Engineer: Let's take the NADPH-dependent FMN reductase-like domain-containing protein from Rhodobacterales as the target, with a minibinder as the starting design.
Target sequence: MKLVSLVASTRPGSVNCALYSKVAHKLESCGHTLEEMPYAQVENLPQYTPVREETSGLPPFIGTLSRSILQADGLVIASPEYNFSIPGPLKNAIDWVSRIKPYVMTGKPVLLMSASGSPVGGWRGLAALRIPLGCLGARVFPWEITAGAVASVEAVEALSKTEAFRDRIDLAISQFG
Starting binder sequence: GLEERMAALEAEYDELMSRFEAAKEIFYELLQDAYEGRDNNEEIAAIEQIMFPLDDQLDEVVEQMEAVEAQIEAQQ

In silico complex, binder last:
């Protein structure tokens, strides 16, 4: 599949970037192609309000992002969990994209992933993300990839070498679509 | 002592994690059914209500383990 991806972190040493890199490598080895959208541009979006939409229209990057989503076969999103939910800039991008009708995510399968230092790996943030994506017509794939108890890139690397984690990734990717 | 407290916390962590993972498998199966078109939002919400307290309890146990570990280090 042609996939559009978004990693909701720009921090050096991001465990979510590290997790994404492992999953992206496997997706590519299975014949998928990925267009990674720059999250720095998501972070730079003006906050969505109805007034701003009326007075200024869509930010140019929302047009770019929406066109890429529309042309893609599916989406891949890696997100940290902030306060048991998703980062504000990621939610803001979803708010803007929703202003384009018909919804560009309609029918698109979405693979979710999250890494965190918590034992359960950001699952609550991913659960919060499923609602807006599903309501906007995305087919959010049920078998998400969570990496728990990882506080560093080195911990993600070590986890990625375990048989259980590789089997989890392989299973998710084999069924994604 | 502190070592016995750590061992008890580790046992509690393992039990909570086992229960969380079992609930998570049910959660994913319900999500798969919804992906295939079943209207099961009530069942999904019910399993989430099991998972949320387990997640909170796991965070609490980890915090306690960190505190005990710091106390062990302070005694050495």
């Amino acid at each position: 599949m042609k996939l559009v991806s978004l990693v909701a972190s720009t921090r050096p040493g991001s465990v979510n970037c590290a997790l994404y890199s492992k999953v992206a490598h496997k997706l590519e080895s299975c014949g998928h192609t990925l267009e990674e959208m720059p999250y720095a541009q998501v972070e730079n979006l003006p906050q969505y309000t109805p007034v701003r939409e009326e007075t200024s229209g869509l930010p140019p990057f929302i047009g770019t992002l929406s066109r890429s989503i529309l042309q893609a076969d599916g989406l891949v999103i890696a997100s940290p969990e902030y306060n048991f939910s998703i980062p504000g800039p990621l939610k803001n991008a979803i708010d803007w994209v929703s202003r384009i009708k018909p919804y560009v995510m309609t029918g698109k399968p979405v693979l979710l992933m999250s890494a965190s230092g918590s034992p359960v790996g950001g699952w609550r943030g991913l659960a919060a993300l499923r609602i807006p994506l599903g309501c906007l017509g995305a087919r959010v794939f049920p078998w998400e990839i969570t990496a728990g108890a990882v506080a560093s890139v080195e911990a993600v690397e070590a986890l990625s070498k375990t048989e259980a984690f590789r089997d989890r990734i392989d299973l998710a990717i084999s069924q994604f679509g | 002592g502190l070592e016995e407290r750590m061992a008890a916390l580790e046992a509690e962590y393992d039990e909570l994690m086992s229960r969380f993972e079992a609930a998570k498998e049910i959660f994913y199966e319900l999500l798969q059914d919804a992906y295939e078109g079943r209207d099961n939002n009530e069942e999904i919400a019910a399993i989430e209500q099991i998972m949320f307290p387990l997640d909170d309890q796991l965070d609490e146990v980890v915090e306690q383990m960190e505190a005990v570990e710091a106390q062990i280090e302070a005694q050495q």

Analyst: Everything we discuss, the structures as well as the changes in binding, is a model's prediction; none of it has been measured.

Engineer: Which direction does the predicted affinity for the target move when L31F and D55Y go into the starting design together?

Analyst: Downward, by a large predicted margin, so the starting design remains the current lead. On the binder's first helix, Leu31 rests against the target's Arg130 and Pro142. On its second, Asp55 hydrogen-bonds to the target's Trp123 and forms a salt bridge with Arg124. The variant has no reliable predicted placement, so its new contacts can't be read. Tyrosine has no negative charge to offer Arg124, which may be part of the problem, but the two mutations aren't separated.

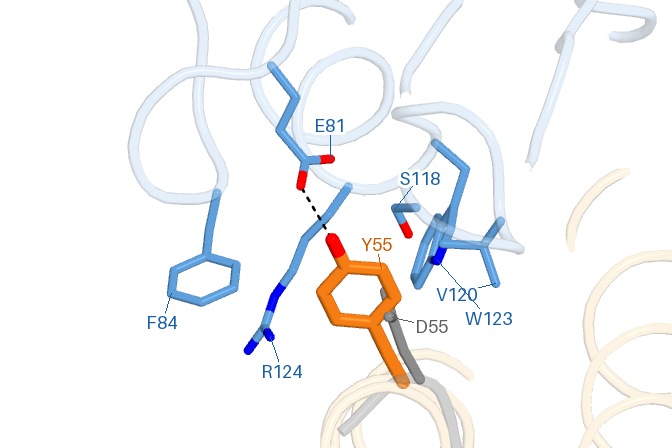
D55Y in close-up, with the old side chain in gray, the new one in orange and target residues including Trp123 and Arg124 in blue. Dashes in these pictures mark polar contacts in a single prediction; the discussion ignores those that don't recur across predictions.

Engineer: If the binder carried F27Y and Y28M, would its predicted binding get stronger?

Analyst: Yes, much stronger by the prediction, and this candidate becomes the current lead. Both positions are on helix 1. Phe27 only grazes the target's Trp123, while Tyr27 sits firmly against it. Tyr28 touches Trp143 and Glu144 and hydrogen-bonds to Glu144; Met28 keeps only Trp143. Nearby, the binder's Lys24 gains a salt bridge with Glu144. The fuller contact with Trp123 may help, but the pair was changed together, so neither mutation earns the credit alone.

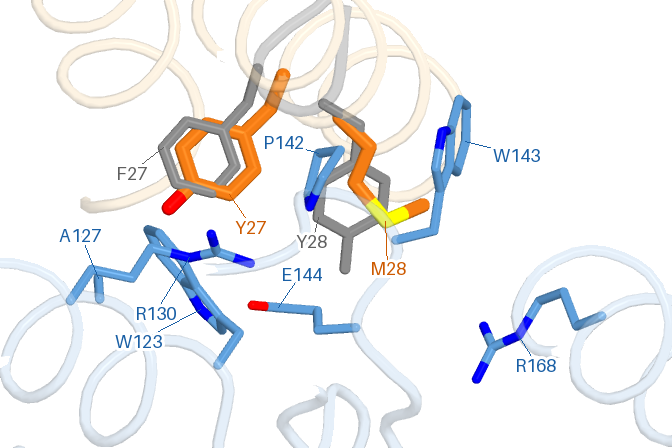
Y28M and F27Y in close-up, with target residues including Trp123, Trp143 and Glu144.

Engineer: What consequence do F20K and F52Y have for the predicted binding of the current lead?

Analyst: Binding becomes much weaker in the model, and the lead stands. Phe20, on helix 1, covers the target's Val120 and Trp123. Phe52, on helix 2, lies on Trp123 and Arg124, and its backbone hydrogen-bonds to Arg124. The model can't place this variant with confidence. A charged lysine is a poor substitute for an aromatic ring on a greasy patch, so F20K is a reasonable suspect, though F52Y came with it.

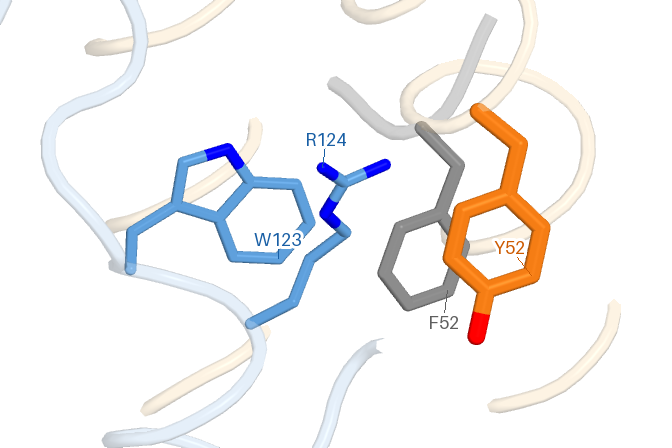
F52Y in close-up, with the target's Trp123 and Arg124.

Engineer: Here's another pair, F20M and D55N: good idea or bad idea for predicted binding?

Analyst: Bad idea; predicted binding drops a long way, and the lead doesn't change. Phe20 again gives up its ring over Val120 and Trp123, this time for a flexible, nonpolar methionine. Asn55 is close to aspartate in size but uncharged, so it can't keep the salt bridge with the target's Arg124. That lost charge may matter, but with no trustworthy pose for the variant, the two effects can't be split.

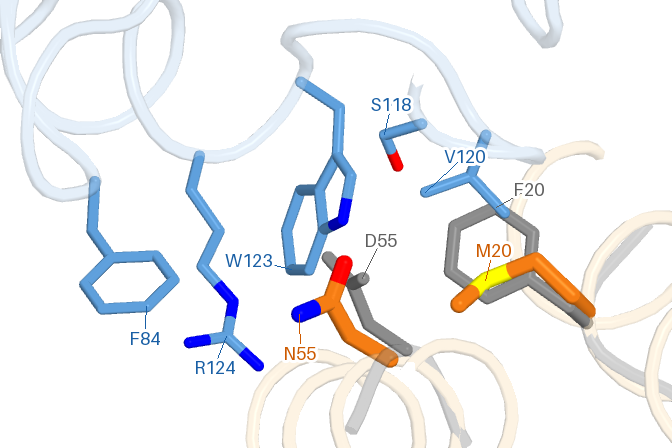
D55N and F20M, laid onto the earlier design's pose, with target residues including Val120, Trp123 and Arg124.

Engineer: Is predicted binding preserved, improved or reduced following D56W and D59F?

Analyst: Reduced, according to the model, so the lead holds. Both residues are on helix 2. Asp56 has a salt bridge with the target's Arg124, and Asp59 just brushes Ser118 and Pro119. Neither Trp56 nor Phe59 makes a lasting contact, and the binder's Tyr27 and Val62 also let go of Trp123 and Pro119. Losing a negative charge opposite Arg124 is a likely contributor.

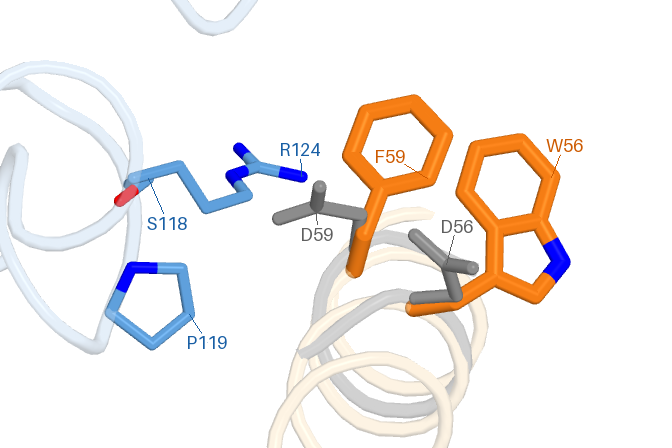
D56W and D59F in close-up, with the target's Ser118, Pro119 and Arg124.

Engineer: F52Y returns, now with D59N. Does this pair weaken the predicted binding?

Analyst: No, the prediction is that it strengthens it, and this candidate becomes the current lead. Tyr52 keeps every contact Phe52 had: Trp123, Arg124 and the backbone hydrogen bond to Arg124. Asn59 still only brushes Ser118 and Pro119. The one gain is elsewhere, where the side chain of the binder's Tyr35 now hydrogen-bonds to the backbone of the target's Gly177. The contacts at the mutated positions don't explain the improvement. F52Y is at least compatible with good predicted binding, which makes F20K the likelier culprit in the earlier pair.

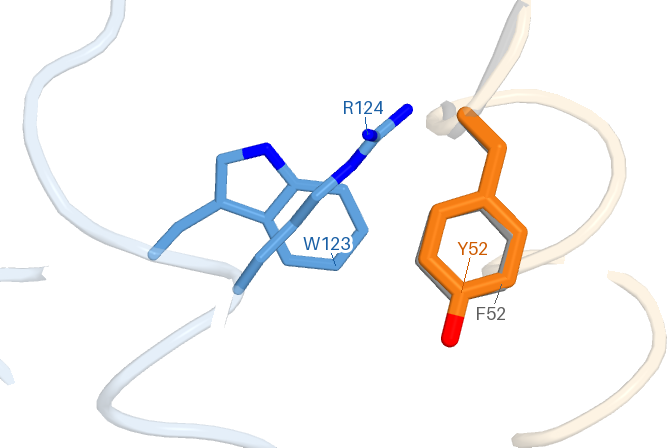
F52Y in close-up, with the target's Trp123 and Arg124.

Engineer: Which direction does predicted affinity move with Y35F and D55N?

Analyst: Downward, the model says, and the lead is kept. Tyr35, on helix 1, touches Arg139, Val140, Phe141 and Pro142, with hydrogen bonds to Arg139 and Gly177. Phe35 keeps most of the packing but loses Phe141 and both hydrogen bonds, as expected without a hydroxyl. Asn55 still hydrogen-bonds to Trp123 but loses the salt bridge with Arg124. Either loss could account for the drop.

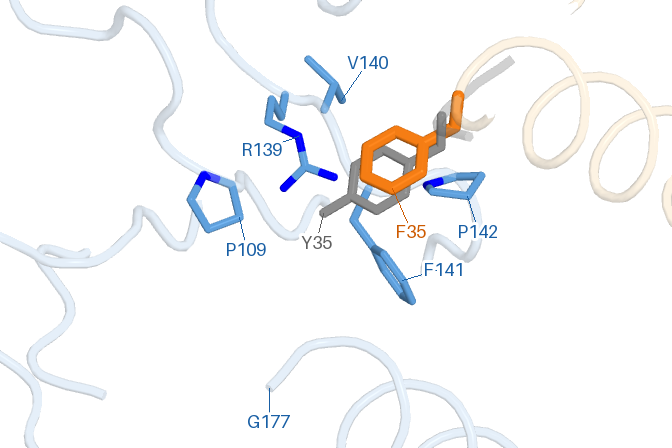
Y35F in close-up, with target residues including Arg139, Phe141, Pro142 and Gly177.

Engineer: If the binder carried Y13F and M28Y, would its predicted binding get stronger?

Analyst: No, it would stay about the same by the prediction, so the lead isn't replaced. Phe13 sits on the target's Pro119 just as Tyr13 did. Tyr28 recovers the contact and hydrogen bond with Glu144, but Lys24 loses its own hold on Glu144 and its hydrogen bond to Thr146. One set of polar contacts may simply offset the other. It also hints that Y28M was not the main source of the earlier gain.

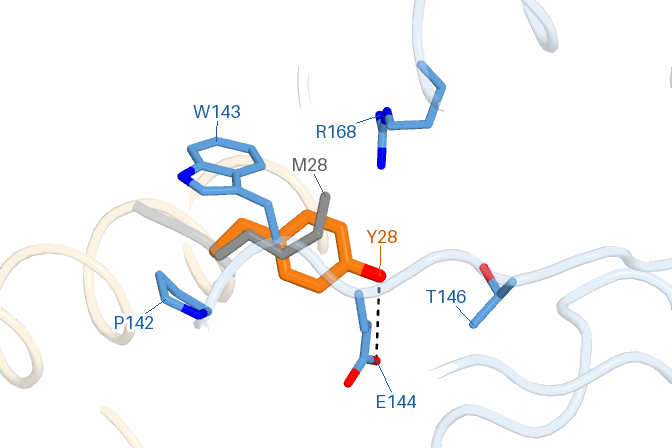
M28Y in close-up, with target residues including Trp143, Glu144 and Thr146.

Engineer: What consequence do Y13R and M28E have for predicted binding?

Analyst: None to speak of; predicted binding is about unchanged, and the lead stays. Arg13 makes no stable contact, so Pro119 loses that partner. Glu28 stays on Trp143 and adds a salt bridge with the target's Arg168. Against that, Lys24 leaves Glu144 and ends up near Arg168, a like charge, and Asp55 loses its hydrogen bond to Trp123. Gains and losses may cancel.

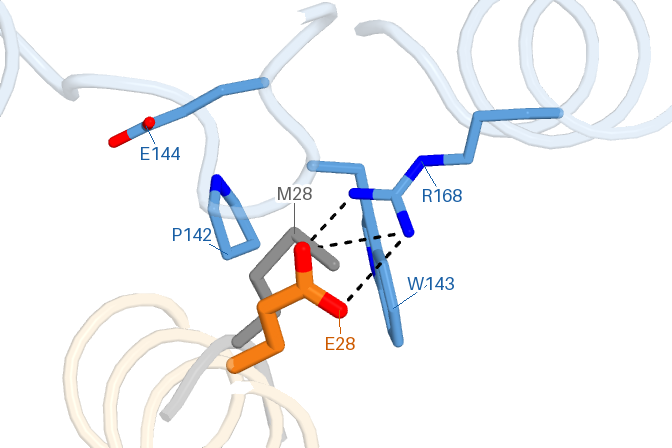
M28E in close-up, with the target's Pro142, Trp143, Glu144 and Arg168.

Engineer: E48D and L58R: good idea or bad idea for predicted binding?

Analyst: Bad idea; the predicted drop is large, and the lead survives. Both are on helix 2. Glu48 only skims the target's Trp123 and Ala127, whereas Leu58 sits on Pro119. The variant has no dependable pose. Putting a long, charged arginine where a nonpolar leucine met a proline is a plausible cause, but E48D isn't cleared.

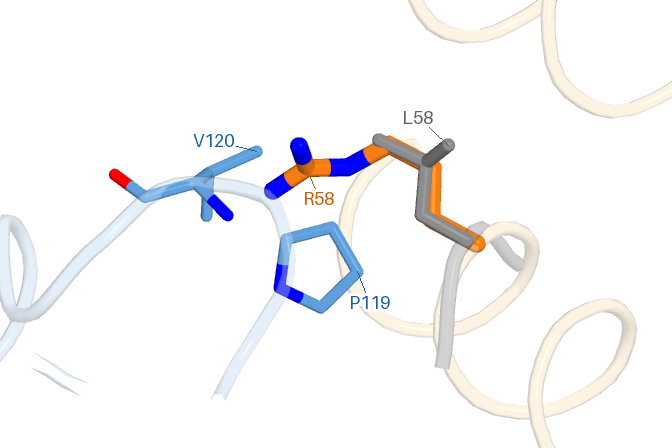
L58R, laid onto the earlier design's pose, with the target's Pro119 and Val120.

Engineer: Is predicted binding preserved, improved or reduced following E29V and M51T?

Analyst: Reduced, and heavily, in the model; no change of lead. Glu29, on helix 1, grazes Trp143, and Val29 loses even that. On helix 2, Thr51 still touches Trp123, but it is smaller and more polar than methionine, so it may cover that ring less well. Tyr35 also loses its bond to Gly177, and Asp55 its bond to Trp123. The two mutations remain entangled.

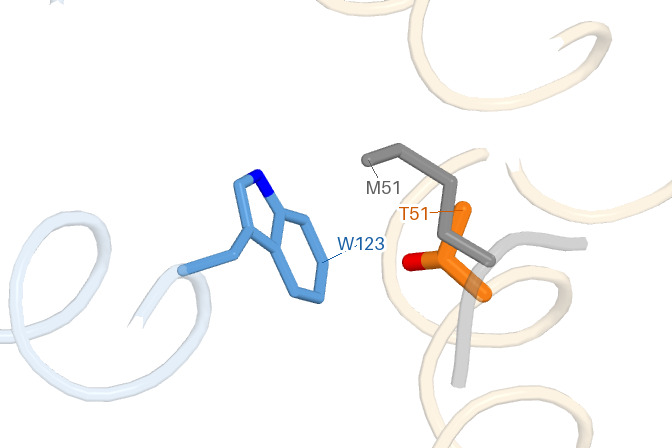
M51T in close-up, with the target's Trp123.

Engineer: Do M28F and Y35V weaken the predicted binding?

Analyst: Yes, by a large predicted amount, and the lead is untouched. Phe28 holds Trp143 and adds Glu144, while Lys24 loses Glu144 and Thr146. Val35 merely skims Arg139, Val140 and Pro142, with both of Tyr35's hydrogen bonds gone. Since M28Y cost Lys24 the same contacts without a predicted penalty, the loss of tyrosine's ring and hydroxyl at 35 is the likelier cause.

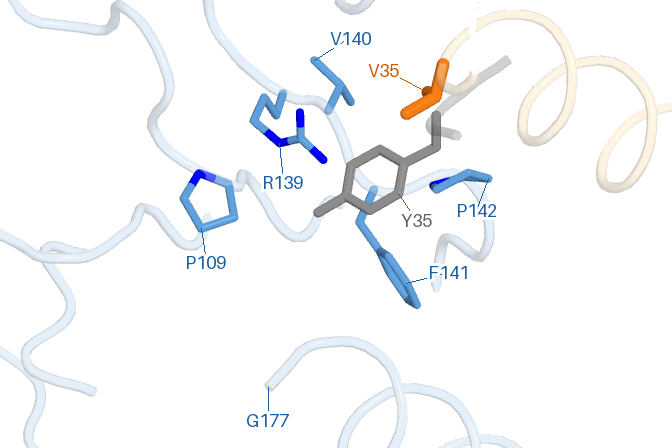
Y35V in close-up, with target residues including Arg139, Val140, Pro142 and Gly177.

Engineer: Which direction does predicted affinity move with Y27F and N59E?

Analyst: Downward, on the model's reckoning, so the lead carries on. In the current lead, Tyr27 lightly touches the target's Ala127, Arg130 and Glu144; Phe27 has no lasting contact. Glu59 actually gains a firmer contact with Ser118. Tyr35 loses its hydrogen bond to Gly177. Removing tyrosine's polar group at 27 may hurt, but N59E could share the blame.

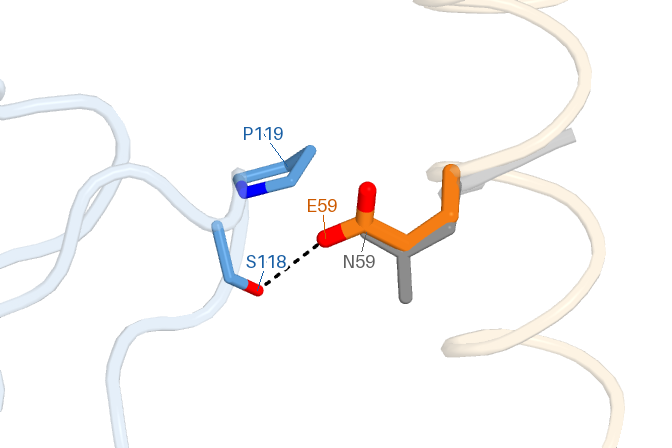
N59E in close-up, with the target's Ser118 and Pro119.

Engineer: If the binder carried K24Q and L58K, would its predicted binding get stronger?

Analyst: No, it would weaken sharply instead, by the prediction, and the lead remains. Lys24 pairs with the target's Glu144 and hydrogen-bonds to Thr146; Leu58 covers Pro119. Gln24 has no charge for Glu144, and Lys58 brings one to a nonpolar contact. The latter is the stronger suspect, because other variants lost Lys24's salt bridge at no predicted cost. The pose is too uncertain to confirm it.

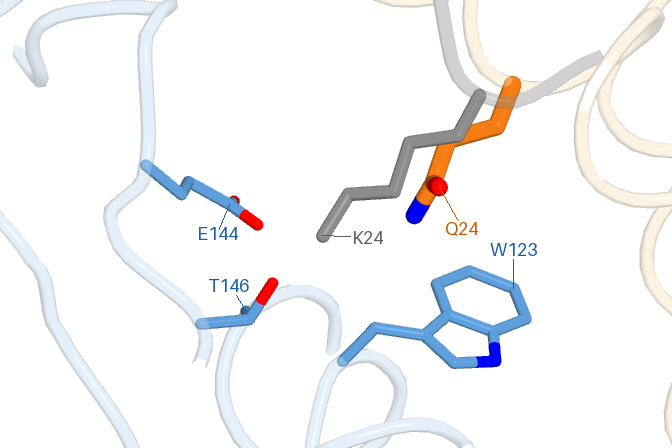
K24Q in close-up, with the target's Trp123, Glu144 and Thr146.

Engineer: What consequence do E21H and E48N have for predicted binding?

Analyst: Binding becomes weaker in the prediction, and the lead is retained. Position 21, on helix 1, has no stable target contact before or after. Asn48 still skims Trp123 but no longer reaches Ala127, and Tyr35 loses its bond to Gly177. These small changes don't clearly explain the result.

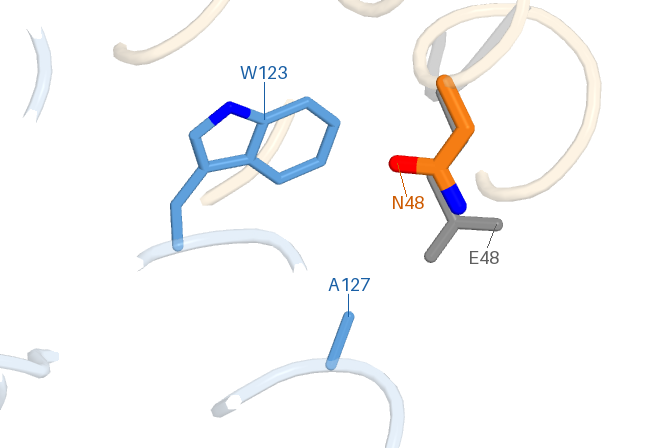
E48N in close-up, with the target's Trp123 and Ala127.

Engineer: D55N again, now with L58A: good idea or bad idea for predicted binding?

Analyst: Bad idea; predicted binding falls a long way, and the lead stays put. Asn55 keeps Val120 and the hydrogen bond to Trp123 but loses Arg124 entirely, salt bridge included. Ala58 still touches Pro119, though with a much smaller side chain. Lost charge at 55 and lost bulk at 58 are both plausible causes.

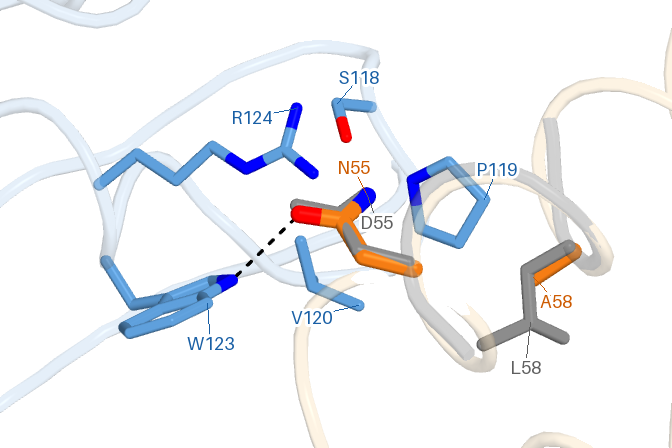
D55N and L58A in close-up, with target residues including Pro119, Trp123 and Arg124.

Engineer: Is predicted binding preserved, improved or reduced following L31M and E48D?

Analyst: Reduced, by a wide predicted margin, leaving the lead in place. Met31 keeps Leu31's contacts with Arg130 and Pro142. Asp48 loses Ala127, Tyr35 loses Gly177 and Asp55 loses its hydrogen bond to Trp123, while Lys24 gains contact with Trp123. The lost hydrogen bonds may contribute, but the contacts don't account for so large a fall.

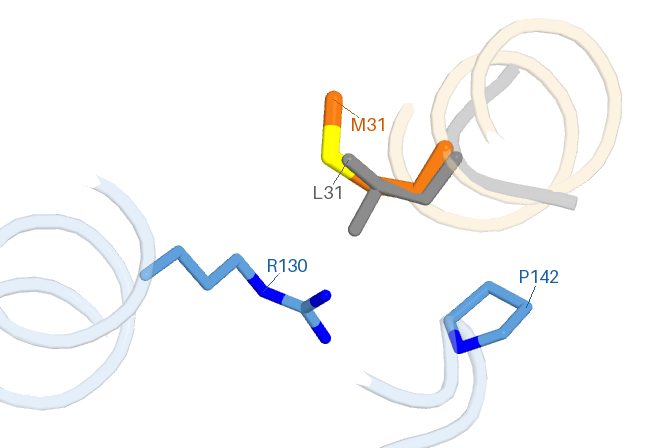
L31M in close-up, with the target's Arg130 and Pro142.

Engineer: Do K24R and L58Q weaken the predicted binding?

Analyst: Yes, severely, in the model, and the lead is unchanged. Arg24 keeps the positive charge that suits Glu144, yet the variant has no credible placement. Gln58 swaps a nonpolar side chain for a polar one against Pro119, which may be the larger fault, though K24R can't be ruled out.

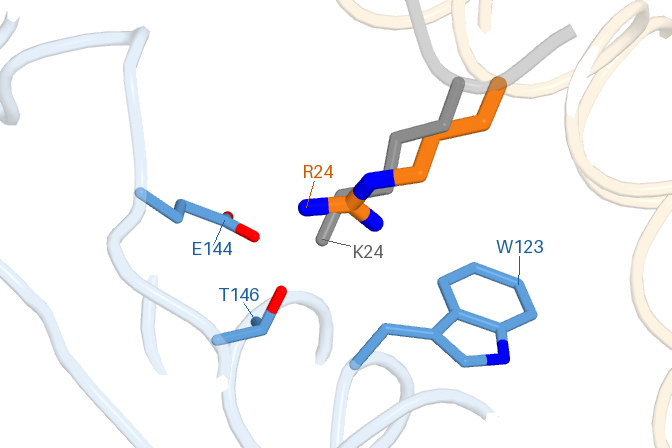
K24R in close-up, with the target's Trp123, Glu144 and Thr146.

Engineer: Which design comes out on top?

Analyst: The one carrying F27Y, Y28M, F52Y and D59N, predicted to bind far better than the starting design.
Final binder sequence: GLEERMAALEAEYDELMSRFEAAKEIYMELLQDAYEGRDNNEEIAAIEQIMYPLDDQLNEVVEQMEAVEAQIEAQQ

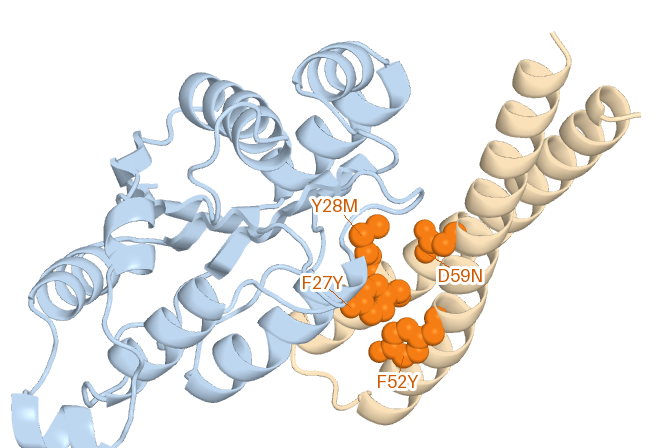
The whole final complex, with the target in pale blue, the binder in pale orange and the side chains that differ from the start as orange spheres.

Engineer: So what does this target want from a binder?

Analyst: The predictions favor nonpolar cover over Pro119, Val120 and Trp123, with negative charge beside Arg124. For the cover, they favor keeping Phe20, Met51 and Leu58. Every replacement tried there came with a large predicted loss, though always alongside another mutation. Position 52 accepts tyrosine as well as phenylalanine.

For the charge, Asp55 and Asp56 are the residues to keep: each pairs with Arg124, and no candidate that replaced either one did better.

At the other end, position 35 favors tyrosine, whose ring lies along Arg139 to Pro142 and whose side chain also hydrogen-bonds. Phenylalanine and valine both accompanied losses. Leu31 looks worth keeping too, although the contacts don't show why methionine would fail. Tyr27 is favored over phenylalanine, with its partner mutations leaving some doubt.

Positions 13 and 28 are more forgiving: quite different side chains there left predicted binding about level. Lys24 suits Glu144, but its salt bridge doesn't seem essential. What the predictions advise against is charged or polar side chains facing Pro119 from position 58, lysine at 20, and giving up the acids opposite Arg124.